The target is a DUF3224 domain-containing protein from the PVC group, or possibly one domain of it.

Target sequence: MRLTIEAEVTLTGVFMEKDQIILNYEGEIGKYGHVFFNHKLTPSDSQETKGSFTGFARTVLNDGGSIQGTLSGVWKRSGPNFRIHSLDDAIGIEDQNYVEITVDIITKNGSLKLFNLYEHW

Starting nanobody, numbered sequentially along the chain: DVQLVESGGGLVQAGGSLRVSCAASGRTFRIDAMGWFRQAPGKEREFVAAINWIAGRTYYADSVKGRFTISRDSAKNTVYLQMNSLKPEDTAVYYCAAGRPIRISYISRPEEYDYWGQGTQVTVSS

Here is the predicted structure of the unmutated complex.
């Protein structure tokens, strides 16, 4: 895997539910343009410090179209700081990526590193 | 590898228009952005315009905003630079470039581009 994109992301919403935490984001993600995406986090411990997630992404293309993606992976937190490891599948194009996100849910600022899974194929 | 071939340069009077094009061939899946840089004699190569490959988002140097338009024909793997309201200071060799900028804010940096054309001369007479 090779790091191909770095970006800043912003939380646009944090929804705290009894059994889930939902993080909604936006950012300019390199060649994909402006992307809106979410993570539906499911805790796997009683203190709700780690778990799994599923999610979706949509780009906003200049012609008004969009590319969608499915997201899944694992997360951990220390206080308000979340670290997220995602495997992303873009629908309708060949791209599949590994994505790392760190985000502070109070300041709503995060950073993203994207690695193309097939860089060496 | 990726090969880039520019065409469409030439001589034009100030206030005129010119369109340059750049055709990409080879392993084009290694391209996330294509763009144009220019270099006048005795000056450093400078960013002109770029377009990202998937989103089609466009970026321009301040000196050309409102006058130049970059576009892409996805079926032909070709980018175009439409240059309107040309000035003598636009005189330069125009280079097509292709690469994978790691951050979108780096799209104007020549070091983010791995492939370069041979250049096409644009000359604007007063």
């Amino acid at each position: 895997m090779r790091l191909t994109i770095e970006a800043e992301v912003t939380l646009t919403g944090v929804f705290m539910e009894k059994d889930q935490i939902i993080l909604n984001y936006e950012g300019e993600i390199g060649k994909y343009g402006h992307v809106f995406f979410n993570h539906k986090l499911t805790p796997s411990d009683s203190q709700e410090t780690k778990g799994s997630f599923t999610g979706f992404a949509r780009t906003v293309l200049n012609d008004g179209g969009s590319i969608q993606g499915t997201l899944s992976g694992v997360w951990k937190r220390s206080g308000p700081n979340f670290r997220i490891h995602s495997l992303d599948d873009a629908i309708g194009i060949e791209d599949q990526n590994y994505v790392e996100i760190t985000v502070d849910i109070i300041t709503k600022n995060g950073s993203l590193k994207l690695f193309n899974l097939y860089e060496h194929w | 590898d990726v090969q880039l071939v520019e065409s469409g340069g030439g001589l034009v009077q100030a206030g005129g228009s010119l369109r340059v094009s750049c055709a990409a061939s080879g392993r084009t899946f290694r391209i996330d952005a294509m763009g144009w840089f220019r270099q006048a004699p005795g000056k450093e190569r400078e960013f002109v315009a770029a377009i990202n490959w998937i989103a089609g988002r466009t970026y321009y140097a301040d000196s050309v905003k409102g006058r130049f338009t970059i576009s892409r024909d996805s079926a032909k793997n070709t980018v175009y630079l439409q240059m309107n309201s040309l000035k003598p200071e636009d005189t330069a060799v125009y280079y097509c470039a292709a690469g994978r900028p790691i951050r979108i804010s780096y799209i104007s940096r020549p070091e983010e581009y791995d492939y370069w054309g041979q250049g096409t001369q644009v000359t604007v007479s007063s």

Every structure and effect on binding described here is a computed estimate, presumably a sensible one, and none has been measured.

## Variant 1

Problem: What does I102L+I104T do in the nanobody's CDR3 loop?

Solution: It is predicted to boost binding, and the variant becomes the working design. Like the isoleucine it replaces, Leu102 packs against the target's Leu3, Ile5 and Glu6 and forms a backbone hydrogen bond with Glu6. Position 104 trades packing against the target's Glu28 and Gly30 for a hydrogen bond to the Gly30 backbone. Threonine's hydroxyl may suit that spot, though neither change is tested alone.

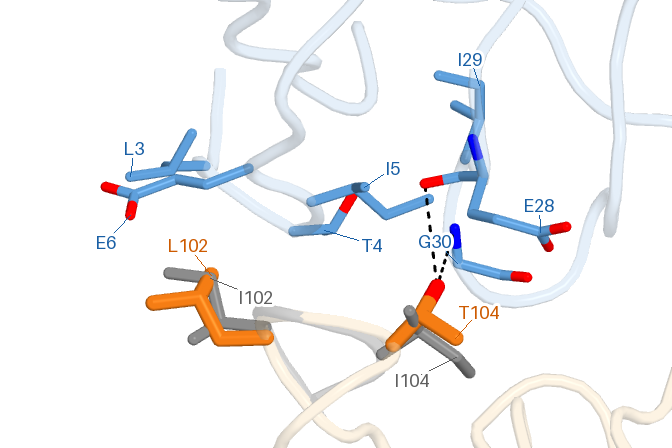
I102L+I104T beside target Leu3, Ile5, Glu6, Glu28 and Gly30, with old side chains gray, new ones orange and target residues blue. Each close-up shows one of several predicted models, with close polar atoms joined by dashes; a bond that most other predictions lack is treated as absent in the text.

## Variant 2

Problem: How does D32R+R57D, reversing charges in CDR1 and CDR2, fare?

Solution: This variant is predicted to bind far worse and cannot be placed reliably on the target. In the working design, Asp32 forms a salt bridge with the target's Lys31, and Arg57 with its Glu28. Both reversals would bring like charges together, a plausible cause.

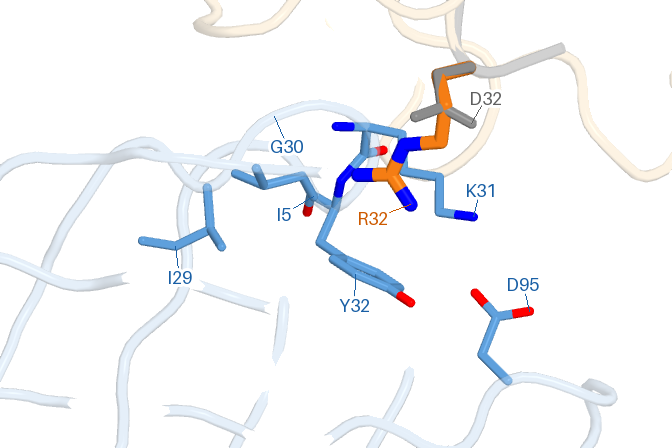
D32R overlaid on the earlier pose, near target Gly30, Lys31 and Tyr32.

## Variant 3

Problem: What follows from R100H in CDR3?

Solution: The change is predicted to diminish binding. Arg100 forms a salt bridge with the target's Glu119, despite lying near its positive Arg2. Histidine, shorter and mostly neutral, loses the bridge and only grazes Arg2. The attraction apparently outweighs the repulsion.

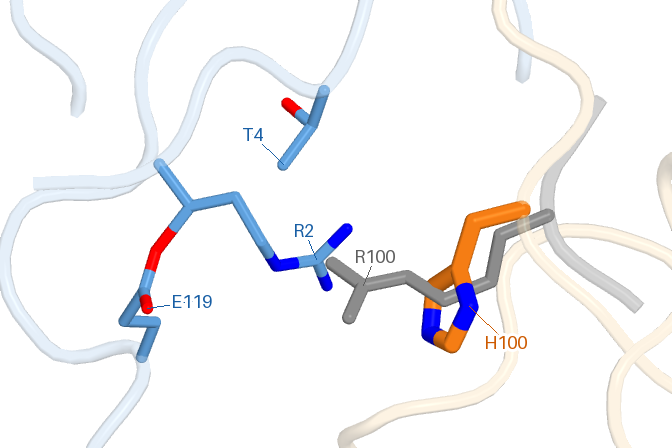
R100H with target Arg2, Thr4 and Glu119.

## Variant 4

Problem: How does CDR2 respond to I54V+G56F?

Solution: The pair is predicted to impair binding severely, and no trustworthy pose emerges. Ile54 packs against the target's Lys31 and Tyr32 and makes a backbone hydrogen bond with Lys31, while Gly56 hydrogen-bonds through its backbone to the target's Asn62. Valine may offer too little packing surface, or phenylalanine may fit poorly, but the effects cannot be separated.

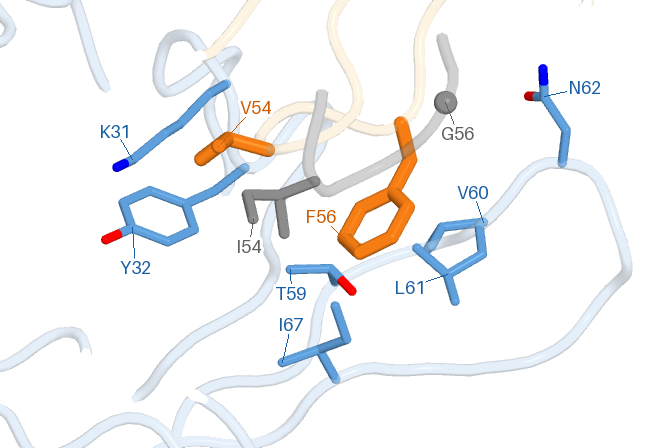
I54V+G56F overlaid on the earlier pose, near target Lys31, Tyr32 and Asn62.

## Variant 5

Problem: What happens with Y59D+L102E, in CDR2 and CDR3?

Solution: Binding is predicted to be much worse, with the placement left uncertain. Tyr59 only brushes the target's Glu28, whereas Leu102 rests against its Leu3, Ile5 and Glu6. Each new acid would lie near a target glutamate, and Glu102 would also bring charge to a partly hydrophobic patch. Either could be costly.

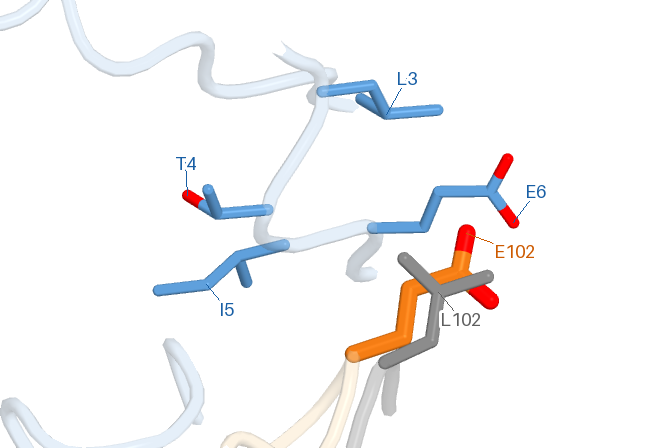
L102E overlaid on the earlier pose, beside target Leu3, Thr4, Ile5 and Glu6.

## Variant 6

Problem: What is the effect of G56D+R103L, in CDR2 and CDR3?

Solution: These changes are predicted to diminish binding sharply, and the model finds no convincing arrangement. Arg103 packs against the target's Glu6 and forms a salt bridge with it, which leucine cannot do. Aspartate might also disturb the backbone hydrogen bond from position 56 to the target's Asn62.

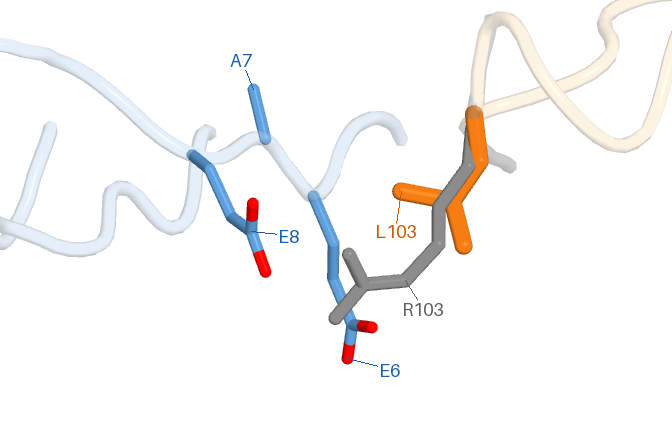
R103L overlaid on the earlier pose, near target Glu6, Ala7 and Glu8.

## Variant 7

Problem: How does L102M+R103N in CDR3 compare with the working design?

Solution: It is predicted to bind far worse. Met102 retains leucine's contacts, but Asn103 replaces arginine's packing and salt bridge at the target's Glu6 with a hydrogen bond to that residue's backbone. The lost charge pair is the likelier cause, although methionine may contribute.

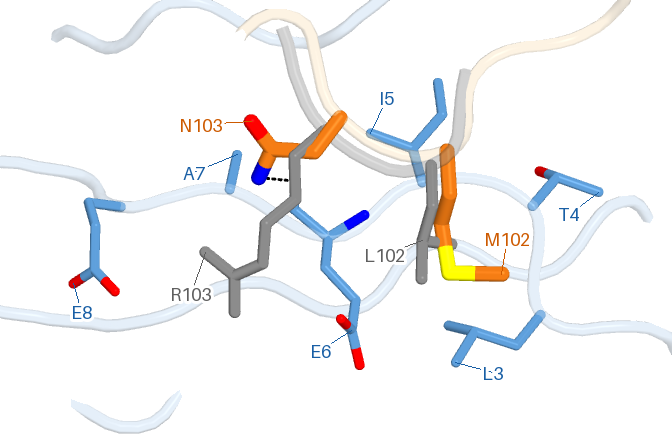
L102M+R103N along the target strand from Leu3 to Glu8.

## Variant 8

Problem: What does G56R do in CDR2?

Solution: Predicted binding stays about the same, and the change is not kept. Glycine's backbone hydrogen bond to the target's Asn62 gives way to a salt bridge with its Asp63, perhaps an even trade. Position 56 can evidently accept a large side chain, so size alone is unlikely to explain the earlier phenylalanine result.

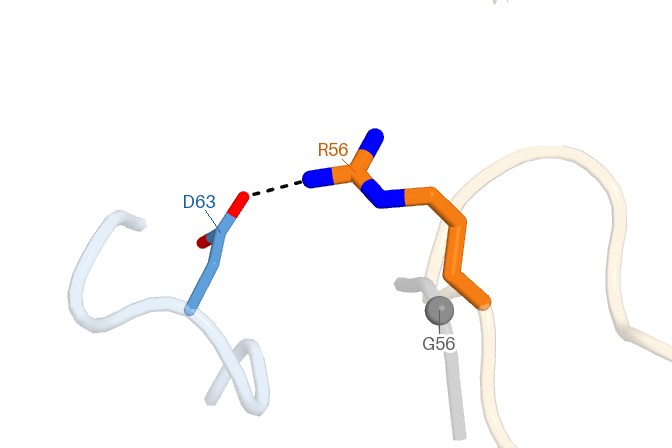
G56R with target Asp63.

## Variant 9

Problem: Where does N52M+R57Y, also in CDR2, lead?

Solution: The pair is predicted to improve binding and joins the working design. Asn52 packs against the target's Lys31, while Met52 reaches Gly30 as well. Tyr57 gives up arginine's salt bridge with the target's Glu28, but packs against its Gly33, His34, Leu61 and Asn62 and hydrogen-bonds to the backbones of His34 and Val60. A broad ring with a polar tip seems well matched to this surface, though the gain belongs to both changes together.

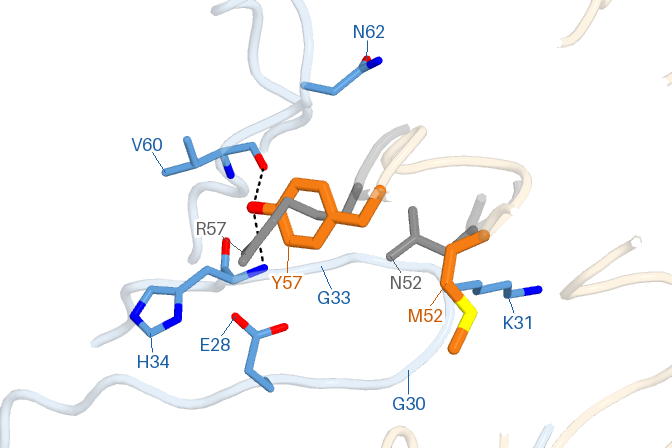
N52M+R57Y among target Glu28, Gly30, Lys31, Gly33, His34, Val60 and Asn62.

## Variant 10

Problem: What comes of L102Y in CDR3?

Solution: Tyrosine is predicted to impair binding. The backbone hydrogen bond to the target's Glu6 survives, but packing shifts from its Leu3, Ile5 and Glu6 to Leu3 and Thr4. The rigid ring probably fits this strand less snugly than leucine does.

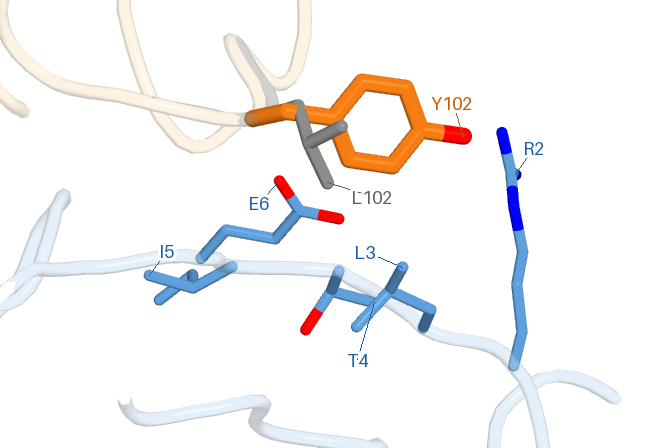
L102Y along the target strand from Arg2 to Glu6.

## Variant 11

Problem: How does W53T in CDR2 affect the design?

Solution: The variant is predicted to bind better and becomes the working design. Trp53 has no consistent contact with the target, and Thr53 only skims its Lys31, so the contacts do not explain the gain. A smaller residue may help the surrounding loop settle.

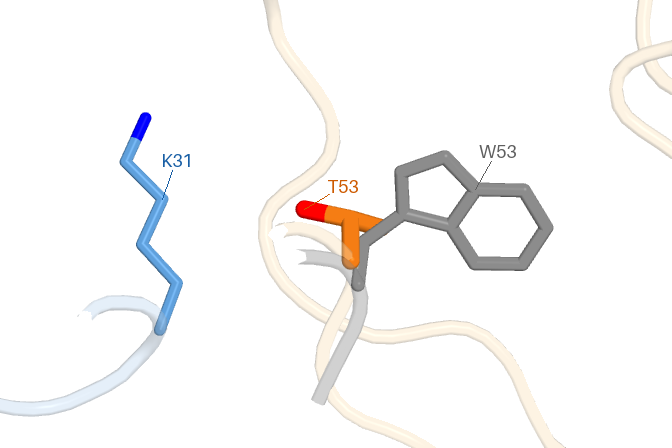
W53T with target Lys31.

## Variant 12

Problem: What does L102P+R103S do to CDR3?

Solution: It is predicted to diminish binding greatly. Pro102 keeps a backbone hydrogen bond with the target's Glu6 but loses leucine's packing against Leu3, Ile5 and Glu6. Ser103 loses the salt bridge and scarcely reaches Glu6. The nanobody's Thr104 also loses its hydrogen bond to the target's Gly30, suggesting that the disturbance spreads along the loop.

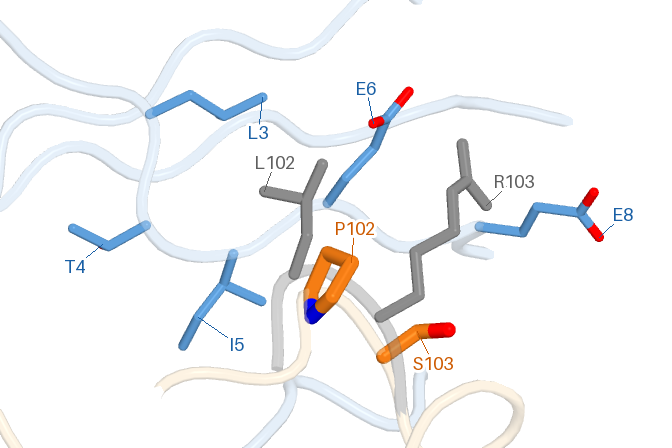
L102P+R103S beside target Leu3, Ile5, Glu6 and Glu8.

## Variant 13

Problem: What results from F29S+S108G, in CDR1 and CDR3?

Solution: The pair is predicted to leave binding essentially unchanged and is not adopted. Ser29 drops phenylalanine's faint contact with the target's Trp121, and neither serine nor glycine at 108 makes a lasting contact.

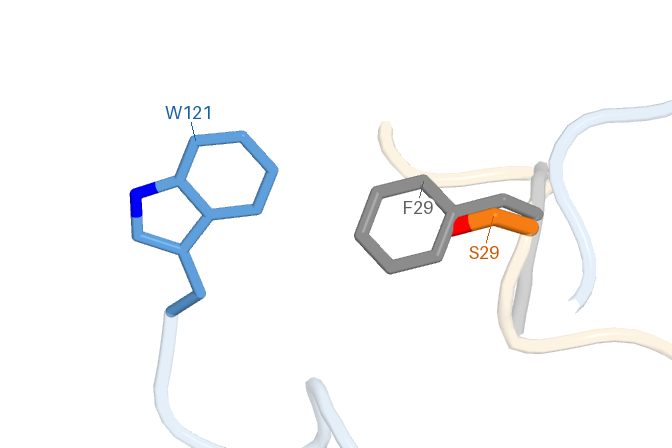
F29S with target Trp121.

## Variant 14

Problem: How does D114E in CDR3 fare?

Solution: No real difference in binding is predicted, so Asp114 stays. Glutamate keeps the charge and adds length, but neither acid steadily touches the target.

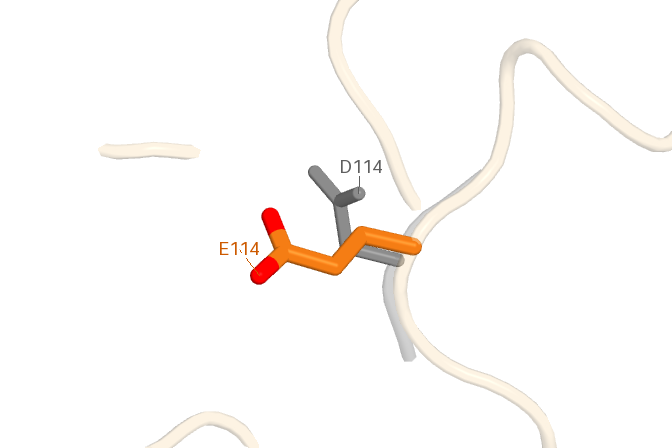
D114E, with no target residue near enough to draw.

## Variant 15

Problem: What happens when F29S+D114E combines those CDR1 and CDR3 changes?

Solution: This variant is predicted to bind about as well as the working design, which stands. The light touch between Phe29 and the target's Trp121 disappears, and position 114 still has no stable partner.

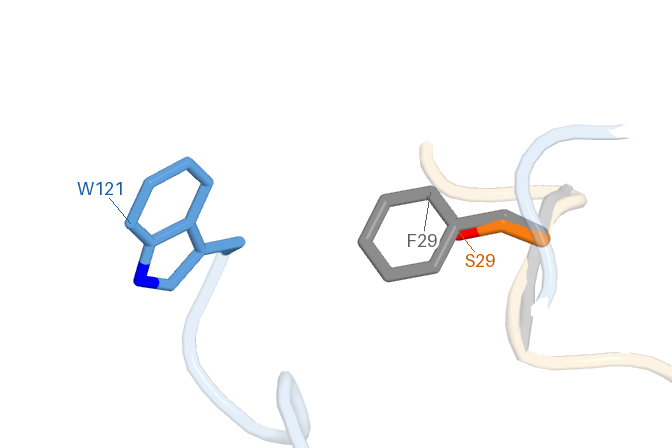
F29S near target Trp121.

## Variant 16

Problem: What does I31L do in the nanobody's CDR1?

Solution: Predicted binding holds roughly steady, and the change is set aside. The two side chains are similarly sized and hydrophobic, and neither engages the target consistently.

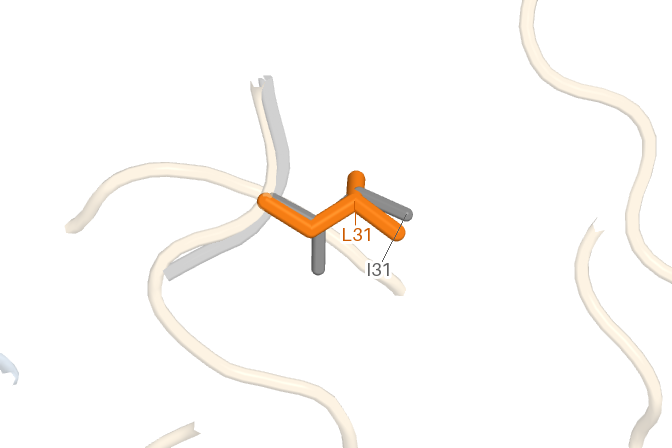
I31L, with no target residue within drawing range.

## Variant 17

Problem: What does F29S do alone in CDR1?

Solution: It is predicted to have little effect on binding and is not carried forward. The slight contact with the target's Trp121 goes, while the nanobody's neighboring Arg30 gains a salt bridge with the target's Glu119. That extra charge pair brings no evident net benefit.

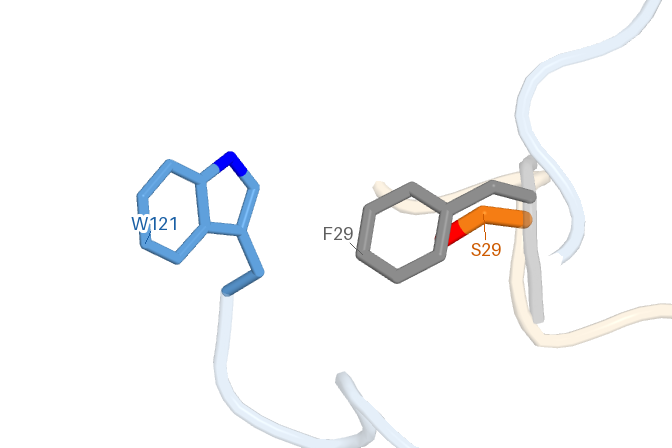
F29S alongside target Trp121.

## The final design

The best design is variant 11, carrying N52M+W53T+R57Y+I102L+I104T. It is predicted to bind far better than the starting nanobody, with a confidently modelled interface.

Final sequence: DVQLVESGGGLVQAGGSLRVSCAASGRTFRIDAMGWFRQAPGKEREFVAAIMTIAGYTYYADSVKGRFTISRDSAKNTVYLQMNSLKPEDTAVYYCAAGRPLRTSYISRPEEYDYWGQGTQVTVSS

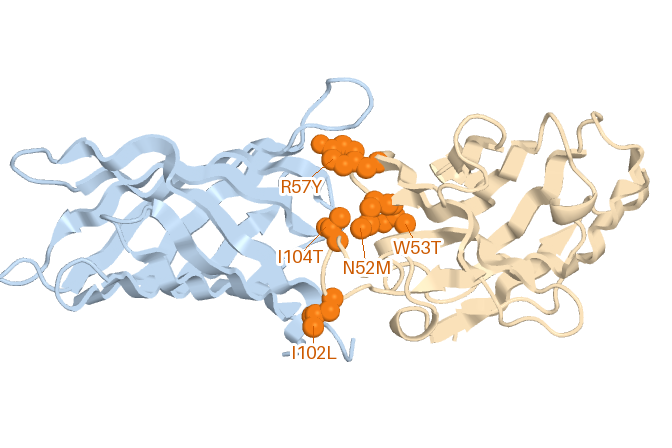
The final complex, with the target pale blue, the nanobody pale orange and side chains that differ from the start as orange spheres.

## What this target wants

In CDR3, the predictions favor an aliphatic residue such as Leu102 against the target's Leu3 and Ile5, held by a backbone hydrogen bond to Glu6. They favor arginines on either side, Arg100 pairing with the target's Glu119 and Arg103 with its Glu6, and a small polar Thr104 bonding to its Gly30 backbone.

Around the target's Lys31, the favored arrangement is an acidic Asp32 with hydrophobic Met52 and Ile54. The nanobody's Ala55 makes backbone hydrogen bonds to the target's Lys31 and Asn62, and aromatic Tyr57 bonds to the target backbone at His34 and Val60. Threonine is preferred to tryptophan at 53, while glycine and arginine both serve at 56. The changes tried at nanobody positions 29, 31, 108 and 114 matter little.

The predictions argue against histidine at 100 and tyrosine at 102. With less certainty, because these changes come in pairs, they also discourage replacing Arg103, putting proline at 102, combining Val54 with Phe56, and placing like charges opposite the target's Lys31, Glu6 or Glu28.